Designing a minibinder against a DUF6378 domain-containing protein

The target is a DUF6378 domain-containing protein, or possibly one domain of it, with the sequence MMIYKKILNKAIELIGGARNTDYGDRVTNHQNIANLWSAFLNKKISAHDVAICMALVKVARLMHSRKSDSYVDLAAYGAIAGEIAEREEGKDAE

Its site is mostly helical, a hydrophobic patch flanked by polar and basic residues. The starting binder is a helical chain of 91 residues: QSLPSRVRKLAREQLKAARNGDLEAGGEALRKVFKSMSLKELKKFAKEFRKYAEEFAKSGGDPNDVQYLNAVVDFFEVPVEIREIAAEASQ

Backbone model:
Amino acid sequence: MMIYKKILNKAIELIGGARNTDYGDRVTNHQNIANLWSAFLNKKISAHDVAICMALVKVARLMHSRKSDSYVDLAAYGAIAGEIAEREEGKDAE
Amino acid sequence: QSLPSRVRKLAREQLKAARNGDLEAGGEALRKVFKSMSLKELKKFAKEFRKYAEEFAKSGGDPNDVQYLNAVVDFFEVPVEIREIAAEASQ
């Protein structure tokens, strides 16, 4: 199996798959995280922007050290951000 | 004032804030933790909070509460990693 496919498959498993019960649905839970960040910073931070910021932290980590799990996390947060953006576009169209 | 006791206090405060829709109370509790702790203390606190959330889930905690506690665990990830990267860059 190609290495890039292994990374993407692990990211899919991390987001949702059979491992949802370990961490809950990460896409759905990003609104809870955004509410926590917004309360902490006393400034509204969207769920989409939280996912983007988490991805940027993984980029920063990779610029310092090539830890293998950071690539999986980066892919996962990019996908989470995209999923949130599409869901929000659907709500705005209603 | 032990670390496990402080973790339980924060967890209860966050769940109460979520249940009541009181974002300001939840935010104040989080800011107090971050203002009072060094990076080393925050790393230990975050690890202990994750342990608490895992034990809460294993003991049959309410699924919505478990999900919210996991969001708090994820909340700690970003500032801890940012501070670690910044500390390494200043060496």
């Amino acid at each position: 199996m190609m290495i890039y496919k292994k990374i993407l498959n692990k990211a899919i498993e991390l987001i949702g798959g059979a491992r949802n019960t370990d961490y809950g649905d990460r896409v759905t839970n990003h609104q809870n995280i955004a509410n926590l960040w917004s309360a902490f910073l006393n400034k509204k931070i969207s769920a989409h922007d939280v996912a983007i910021c988490m991805a940027l932290v993984k980029v920063a980590r990779l610029m310092h050290s090539r830890k293998s799990d950071s690539y999986v996390d980066l892919a996962a947060y990019g996908a989470i951000a995209g999923e949130i953006a599409e869901r929000e576009e659907g709500k705005d169209a209603e | 004032q032990s670390l496990p006791s402080r973790v339980r206090k924060l967890a209860r405060e966050q769940l109460k804030a979520a249940r009541n829709g009181d974002l300001e109370a939840g935010g104040e509790a989080l800011r107090k933790v971050f203002k009072s702790m060094s990076l080393k203390e925050l790393k230990k606190f975050a690890k202990e909070f994750r342990k608490y959330a895992e034990e809460f889930a294993k003991s049959g905690g309410d699924p919505n509460d478990v999900q919210y506690l996991n969001a708090v665990v994820d909340f700690f990830e970003v500032p801890v990693e940012i501070r670690e990267i910044a500390a390494e860059a200043s060496q």

The binder's fourth helix lays Phe75, Val78 and Pro79 on the patch formed by target Leu36, Trp37, Phe40 and Met54, while its acidic residues pair with target Arg26, Lys58 and Arg61. The second helix also covers target Phe40. All structures and outcomes here are computed rather than measured, with each mutant judged by how a structure prediction model scores its interface. Each is made from the running best and replaces it only if superior.

The mutant L23A+A57F+V78N is inferior to the start by the score. Binder Val78 packs against target Trp37 and Met54, whereas Asn78 meets target Val57 in a shifted pose, and binder Val72 leaves target Leu36. Poorer coverage of the patch may be the cost, though no single mutation can be blamed.

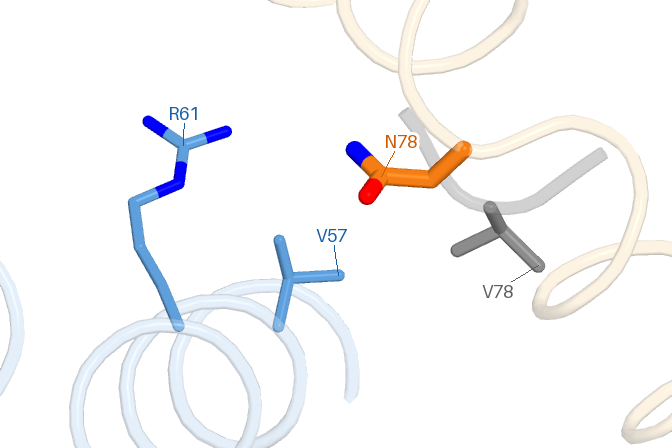
V78N near target Val57 and Arg61, with the old binder laid onto the new pose, the old side chain gray, the new one orange and target residues blue. Only one of the repeated predictions is pictured each time, with dashes for its possible hydrogen bonds; a bond that most other predictions lack is treated as absent in the text.

With L23F+L30I+Y68L, computed binding goes down. Binder Phe23 reaches target Asn32, Asn35 and Leu36, but position 68 trades target Asn32 and Leu36 for Ile33. The pose shifts and binder Gln67 loses its backbone hydrogen bond to target Asn29, so the new packing seems to come at the fourth helix's expense.

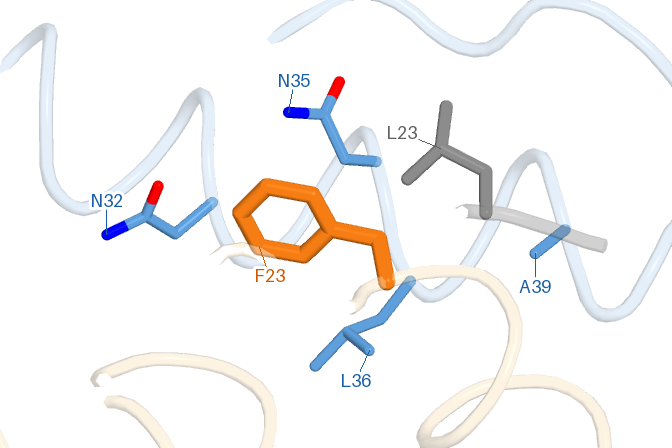
L23F beside target Asn32, Asn35, Leu36 and Ala39.

A71R+F75D+P79A is expected to hurt greatly. The binder cannot be placed reliably, so we reason from the old contacts. Binder Ala71 fits against target Asn32 and Ile33, and binder Phe75 spans target Leu36, Trp37 and Phe40. Burying charges there is probably costly, since they must shed their water.

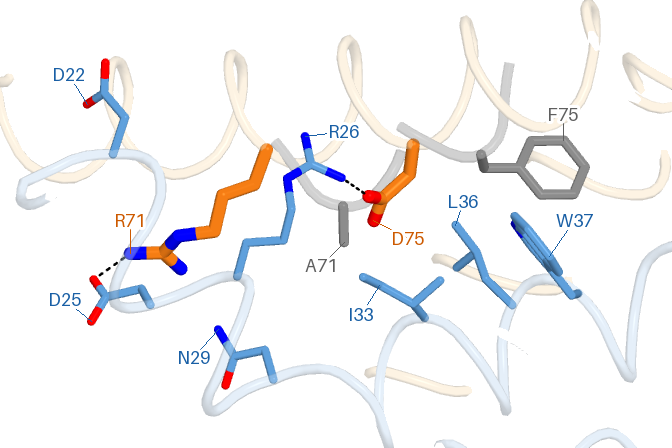
A71R+F75D with target Asp22, Asp25, Arg26, Asn29, Ile33, Leu36 and Trp37.

For G27I+Q67S+Y68N, computed binding falls steeply, and the pose is uncertain. Shortening binder Gln67 and Tyr68 may remove packing on target Asn29, Asn32 and Leu36, while isoleucine in place of binder Gly27 could crowd target Ala39 and Phe40.

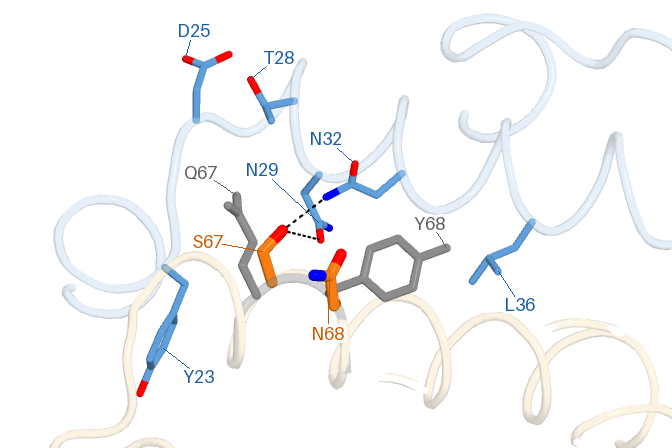
Q67S+Y68N with target Tyr23, Asp25, Thr28, Asn29, Asn32 and Leu36.

By the score, V72L+D74G+V78H is inferior. Binder Leu72 and His78 keep their predecessors' partners, but Gly74 gives up a salt bridge to target Arg26 and packing on target Ile33. Glycine also tends to weaken helices, which makes it a reasonable suspect.

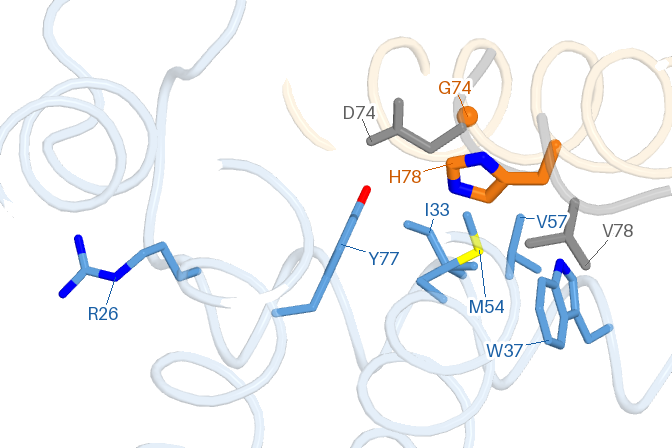
V78H+D74G with target Arg26, Ile33, Trp37, Met54, Val57 and Tyr77.

R31F+E77V+V78Y sends computed binding far down, leaving no trustworthy pose. Binder Arg31 hydrogen bonds to the backbone of target Ala39 and Phe40, which a phenylalanine side chain cannot do. Valine cannot replace the salt bridge from binder Glu77 to target Lys58, and tyrosine may be too large at binder position 78.

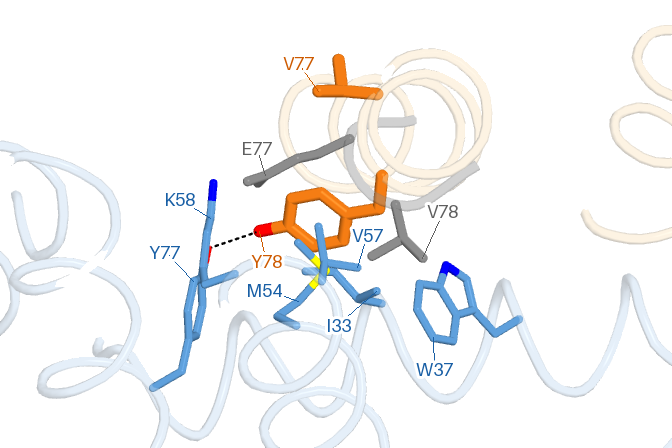
V78Y+E77V with target Ile33, Trp37, Met54, Val57, Lys58 and Tyr77.

N70F+P79M+R83L is expected to help greatly and becomes the running best. Binder Asn70 only grazes target Asn29, whereas Phe70 rests against target Tyr23. Binder Met79 keeps the contact with target Trp37 and removes a proline, which lacks the amide hydrogen a regular helix uses. Binder Leu83 makes no lasting contact. Aromatic packing and a sounder helix may both contribute, and the gain comes despite losing the salt bridge from binder Glu77.

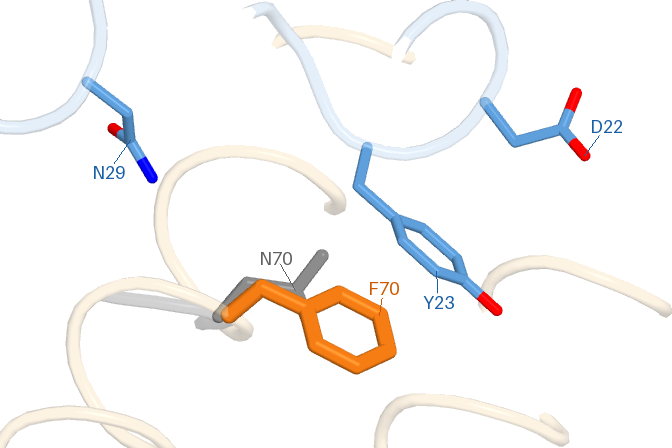
N70F beside target Asp22, Tyr23 and Asn29.

On this new background, R50I+F75E+E88F is far inferior by the score and has no dependable pose. Binder Arg50 and Glu88 have no steady partners in this comparison, so the likeliest cause is the carboxylate replacing binder Phe75 on the hydrophobic patch.

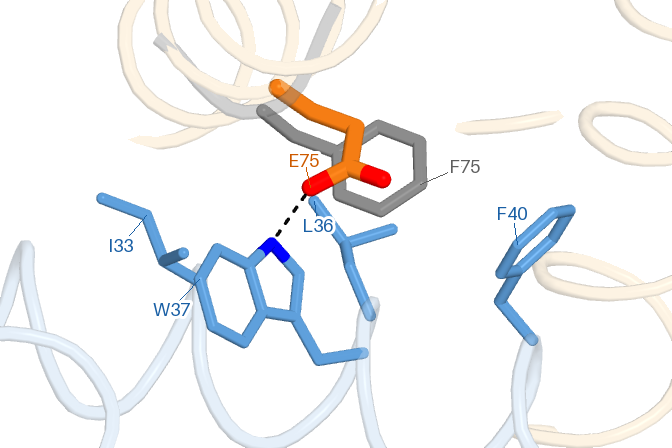
F75E with target Ile33, Leu36, Trp37 and Phe40.

Computed binding for F34L+Q67M+F75K drops sharply, again with no reliable placement. Binder Phe34 on target Phe40 and binder Gln67 on target Tyr23 and Asn29 both change, which clouds the reading. Still, binder position 75 appears to suit a positive charge no better than a negative one.

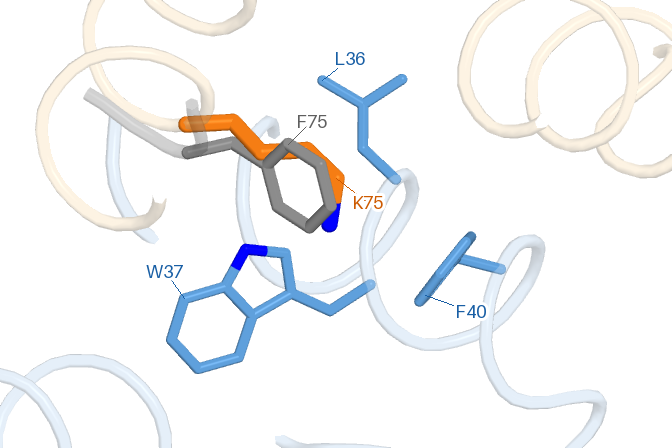
F75K with target Leu36, Trp37 and Phe40.

L23V+A57N+Y68W is expected to hurt. Binder Val23 meets target Ala39 and binder Asn57 meets target Tyr23, while the tryptophan retains target Asn32 and Leu36. However, binder Gln67 loses its backbone hydrogen bond to target Asn29, perhaps because its larger neighbor nudges the helix.

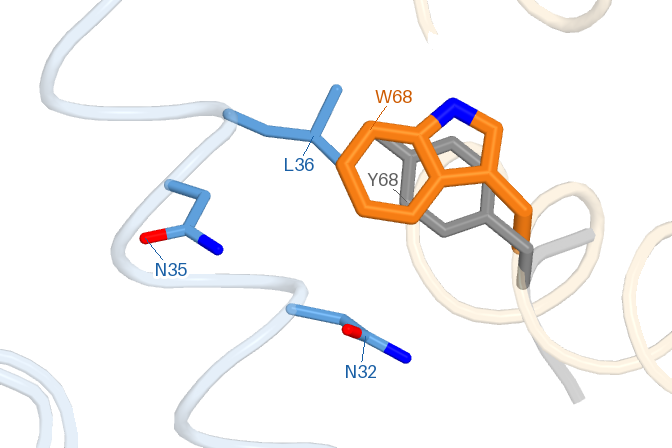
Y68W beside target Asn32, Asn35 and Leu36.

With L23A+F34M+V78N, computed binding goes up, and all three mutations are carried forward. Binder Ala23 makes little contact, Met34 stays on target Phe40, and binder Ile82 gains target Trp37. L23A and V78N also appear in the first mutant, but here binder Asn78 remains on target Trp37 and Met54. A mutation's effect seems to depend on the surrounding sequence.

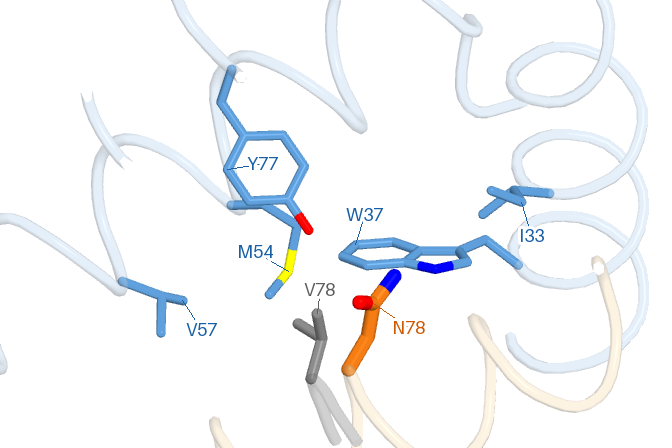
V78N with target Ile33, Trp37, Met54, Val57 and Tyr77.

A23V+R50E+N64Q is superior by the score and takes over as the running best. Binder Arg50 has no steady partner, but Glu50 forms a salt bridge with target Arg19, a plausible benefit of reversing the charge. Binder Val23 settles on target Ala39, while Gln64 stays off the interface. Binder Phe70 also reaches target Arg19, binder Met79 reaches target Phe40, and binder Asn78 hydrogen bonds to target Trp37, so the credit may be shared.

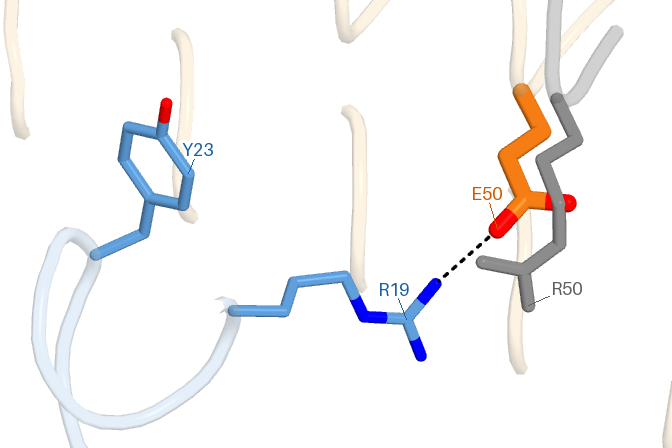
R50E beside target Arg19 and Tyr23.

A57L+F70L+E88Q leaves computed binding about level and is not kept. Binder Leu70 lies against target Arg19 as phenylalanine does, suggesting that a ring is optional. Binder position 57 loses target Tyr23, and binder positions 84 and 88 lose their salt bridges to target Arg61, at little net cost.

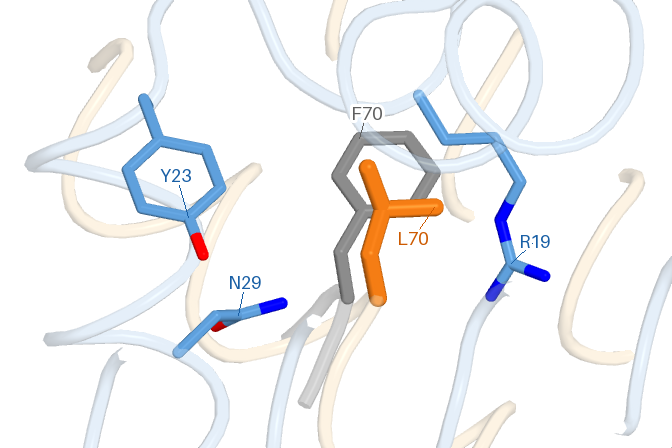
F70L beside target Arg19, Tyr23 and Asn29.

A57V+E81F+E84D lowers computed binding. Binder Phe81 touches target Met54 and Lys58 but cannot pair with the lysine's charge as glutamate does, and the shorter Asp84 no longer reaches target Arg61. The bridge from binder Glu50 to target Arg19 also disappears, so weaker charge pairing is a likely explanation.

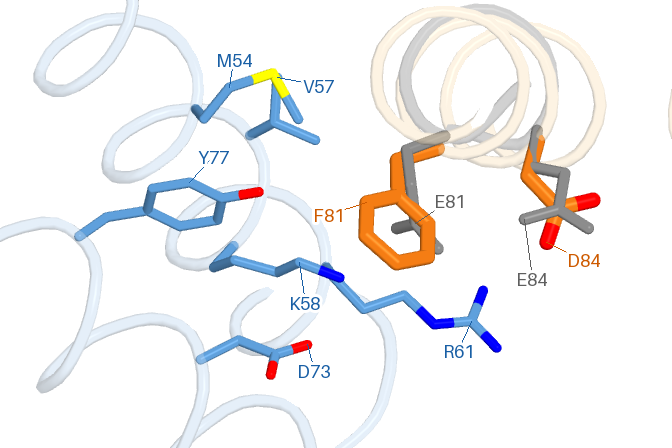
E81F+E84D with target Met54, Val57, Lys58, Arg61, Asp73 and Tyr77.

By the score, V23D+Q67F+N78D is roughly equivalent, so the running best stands. Binder Phe67 keeps the hydrogen bond to target Asn29, a backbone interaction, and adds packing on target Gly24 and Thr28. Binder Asp78 still bonds to target Trp37, while Asp23 only brushes target Ala39. Added contact need not improve the prediction.

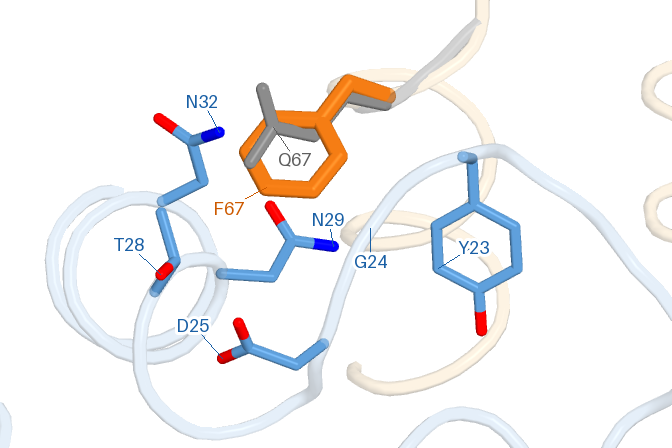
Q67F with target Tyr23, Gly24, Asp25, Thr28, Asn29 and Asn32.

The mutant A57I+F70N+N78T is expected to hurt. Binder Asn70 scarcely reaches target Arg19, where phenylalanine packs, and binder Thr78 loses both the hydrogen bond to target Trp37 and the contact with target Met54. Either loss could matter, and new packing elsewhere apparently does not compensate.

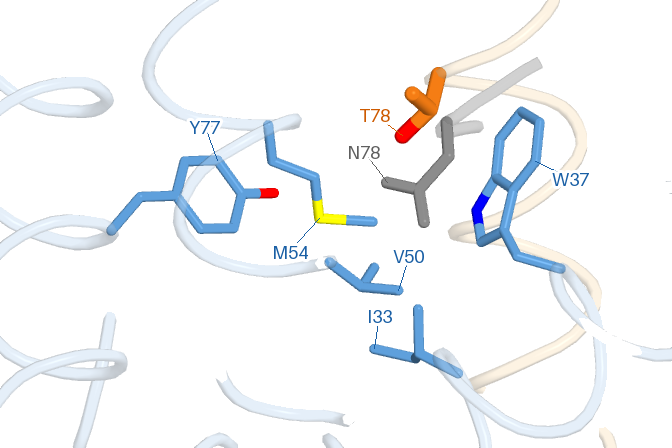
N78T with target Ile33, Trp37, Val50, Met54 and Tyr77.

Under R31K+A71M+E81K, computed binding goes down sharply and no clear pose emerges. Lysine replacing binder Glu81 would face target Lys58 with a like charge. Methionine may overfill the space between binder position 71 and target Asn32, and binder Lys31 may not reproduce arginine's bonds to the target backbone.

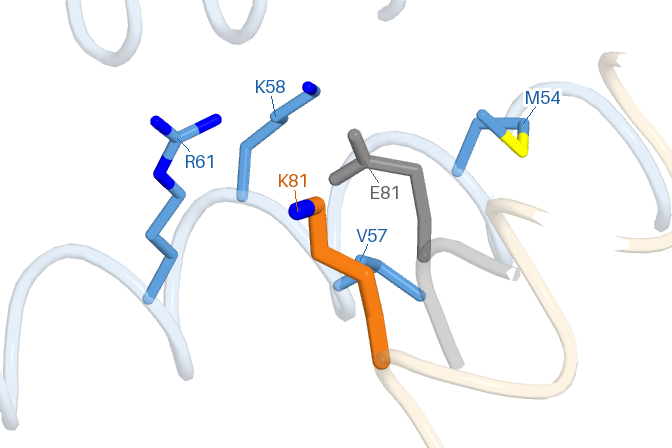
E81K with target Met54, Val57, Lys58 and Arg61.

A57S+F70E+F75M is far inferior by the score. Binder Glu70 forms a salt bridge with target Arg19, and binder Met75 touches the same residues as phenylalanine. Binder positions 57 and 66 lose target Tyr23, and binder Asn78 loses its hydrogen bond. Flexible methionine may fill the patch less well than a ring, but the contacts do not fully explain so large a drop.

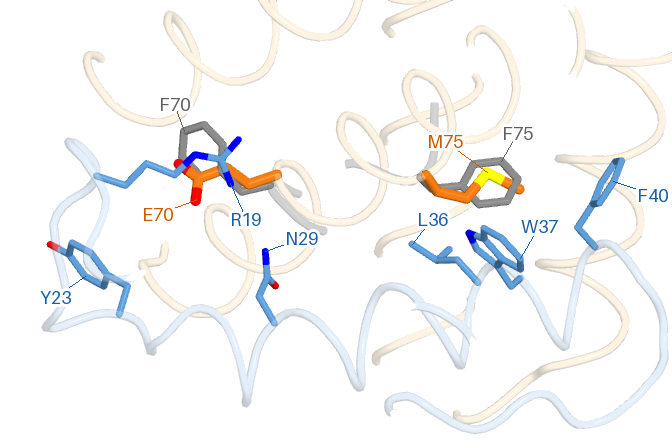
F75M+F70E with target Arg19, Tyr23, Asn29, Leu36, Trp37 and Phe40.

The best design overall is L23V+F34M+R50E+N64Q+N70F+V78N+P79M+R83L, with a confidently predicted interface and computed binding far above the start. Its sequence is QSLPSRVRKLAREQLKAARNGDVEAGGEALRKVMKSMSLKELKKFAKEFEKYAEEFAKSGGDPQDVQYLFAVVDFFENMVEILEIAAEASQ

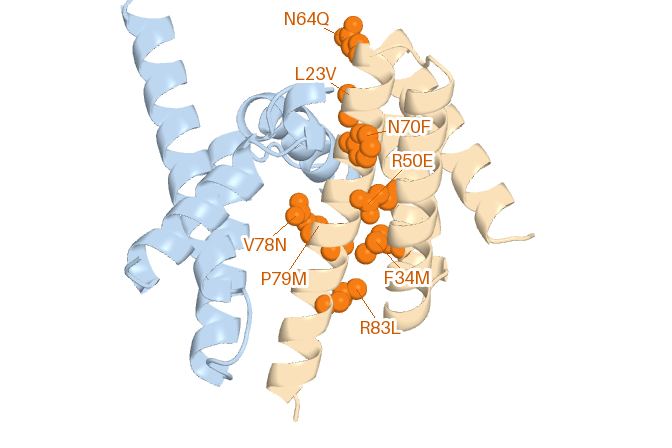
The final complex, with the target pale blue, the binder pale orange and side chains that differ from the start as orange spheres.

The predictions favor a binder whose fourth helix covers target Leu36, Trp37, Phe40 and Met54. Binder Phe75 sits at the center, supported by Tyr68 and the nonpolar Val72, Met79 and Ile82. Once that helix is well seated, binder position 78 suits a compact hydrogen bond acceptor, asparagine or aspartate, facing target Trp37. From the second helix, binder Leu30 and Met34 cover target Phe40, and binder Arg31 bonds to the nearby target backbone.

Around this core, the predictions favor phenylalanine or leucine at binder position 70 and an intact backbone hydrogen bond between binder position 67 and target Asn29. Acidic binder residues match the basic rim: Glu50 and Asp74 for target Arg19, Asp74 also for target Arg26, and Glu81 for target Lys58. The bridges to target Arg61 look more dispensable. Because every mutant combines mutations, the warnings are inferences, but they argue against replacing binder Phe75, especially with a charge, and against bulk at binder position 71, glycine at 74, proline at 79 or a positive charge at 81.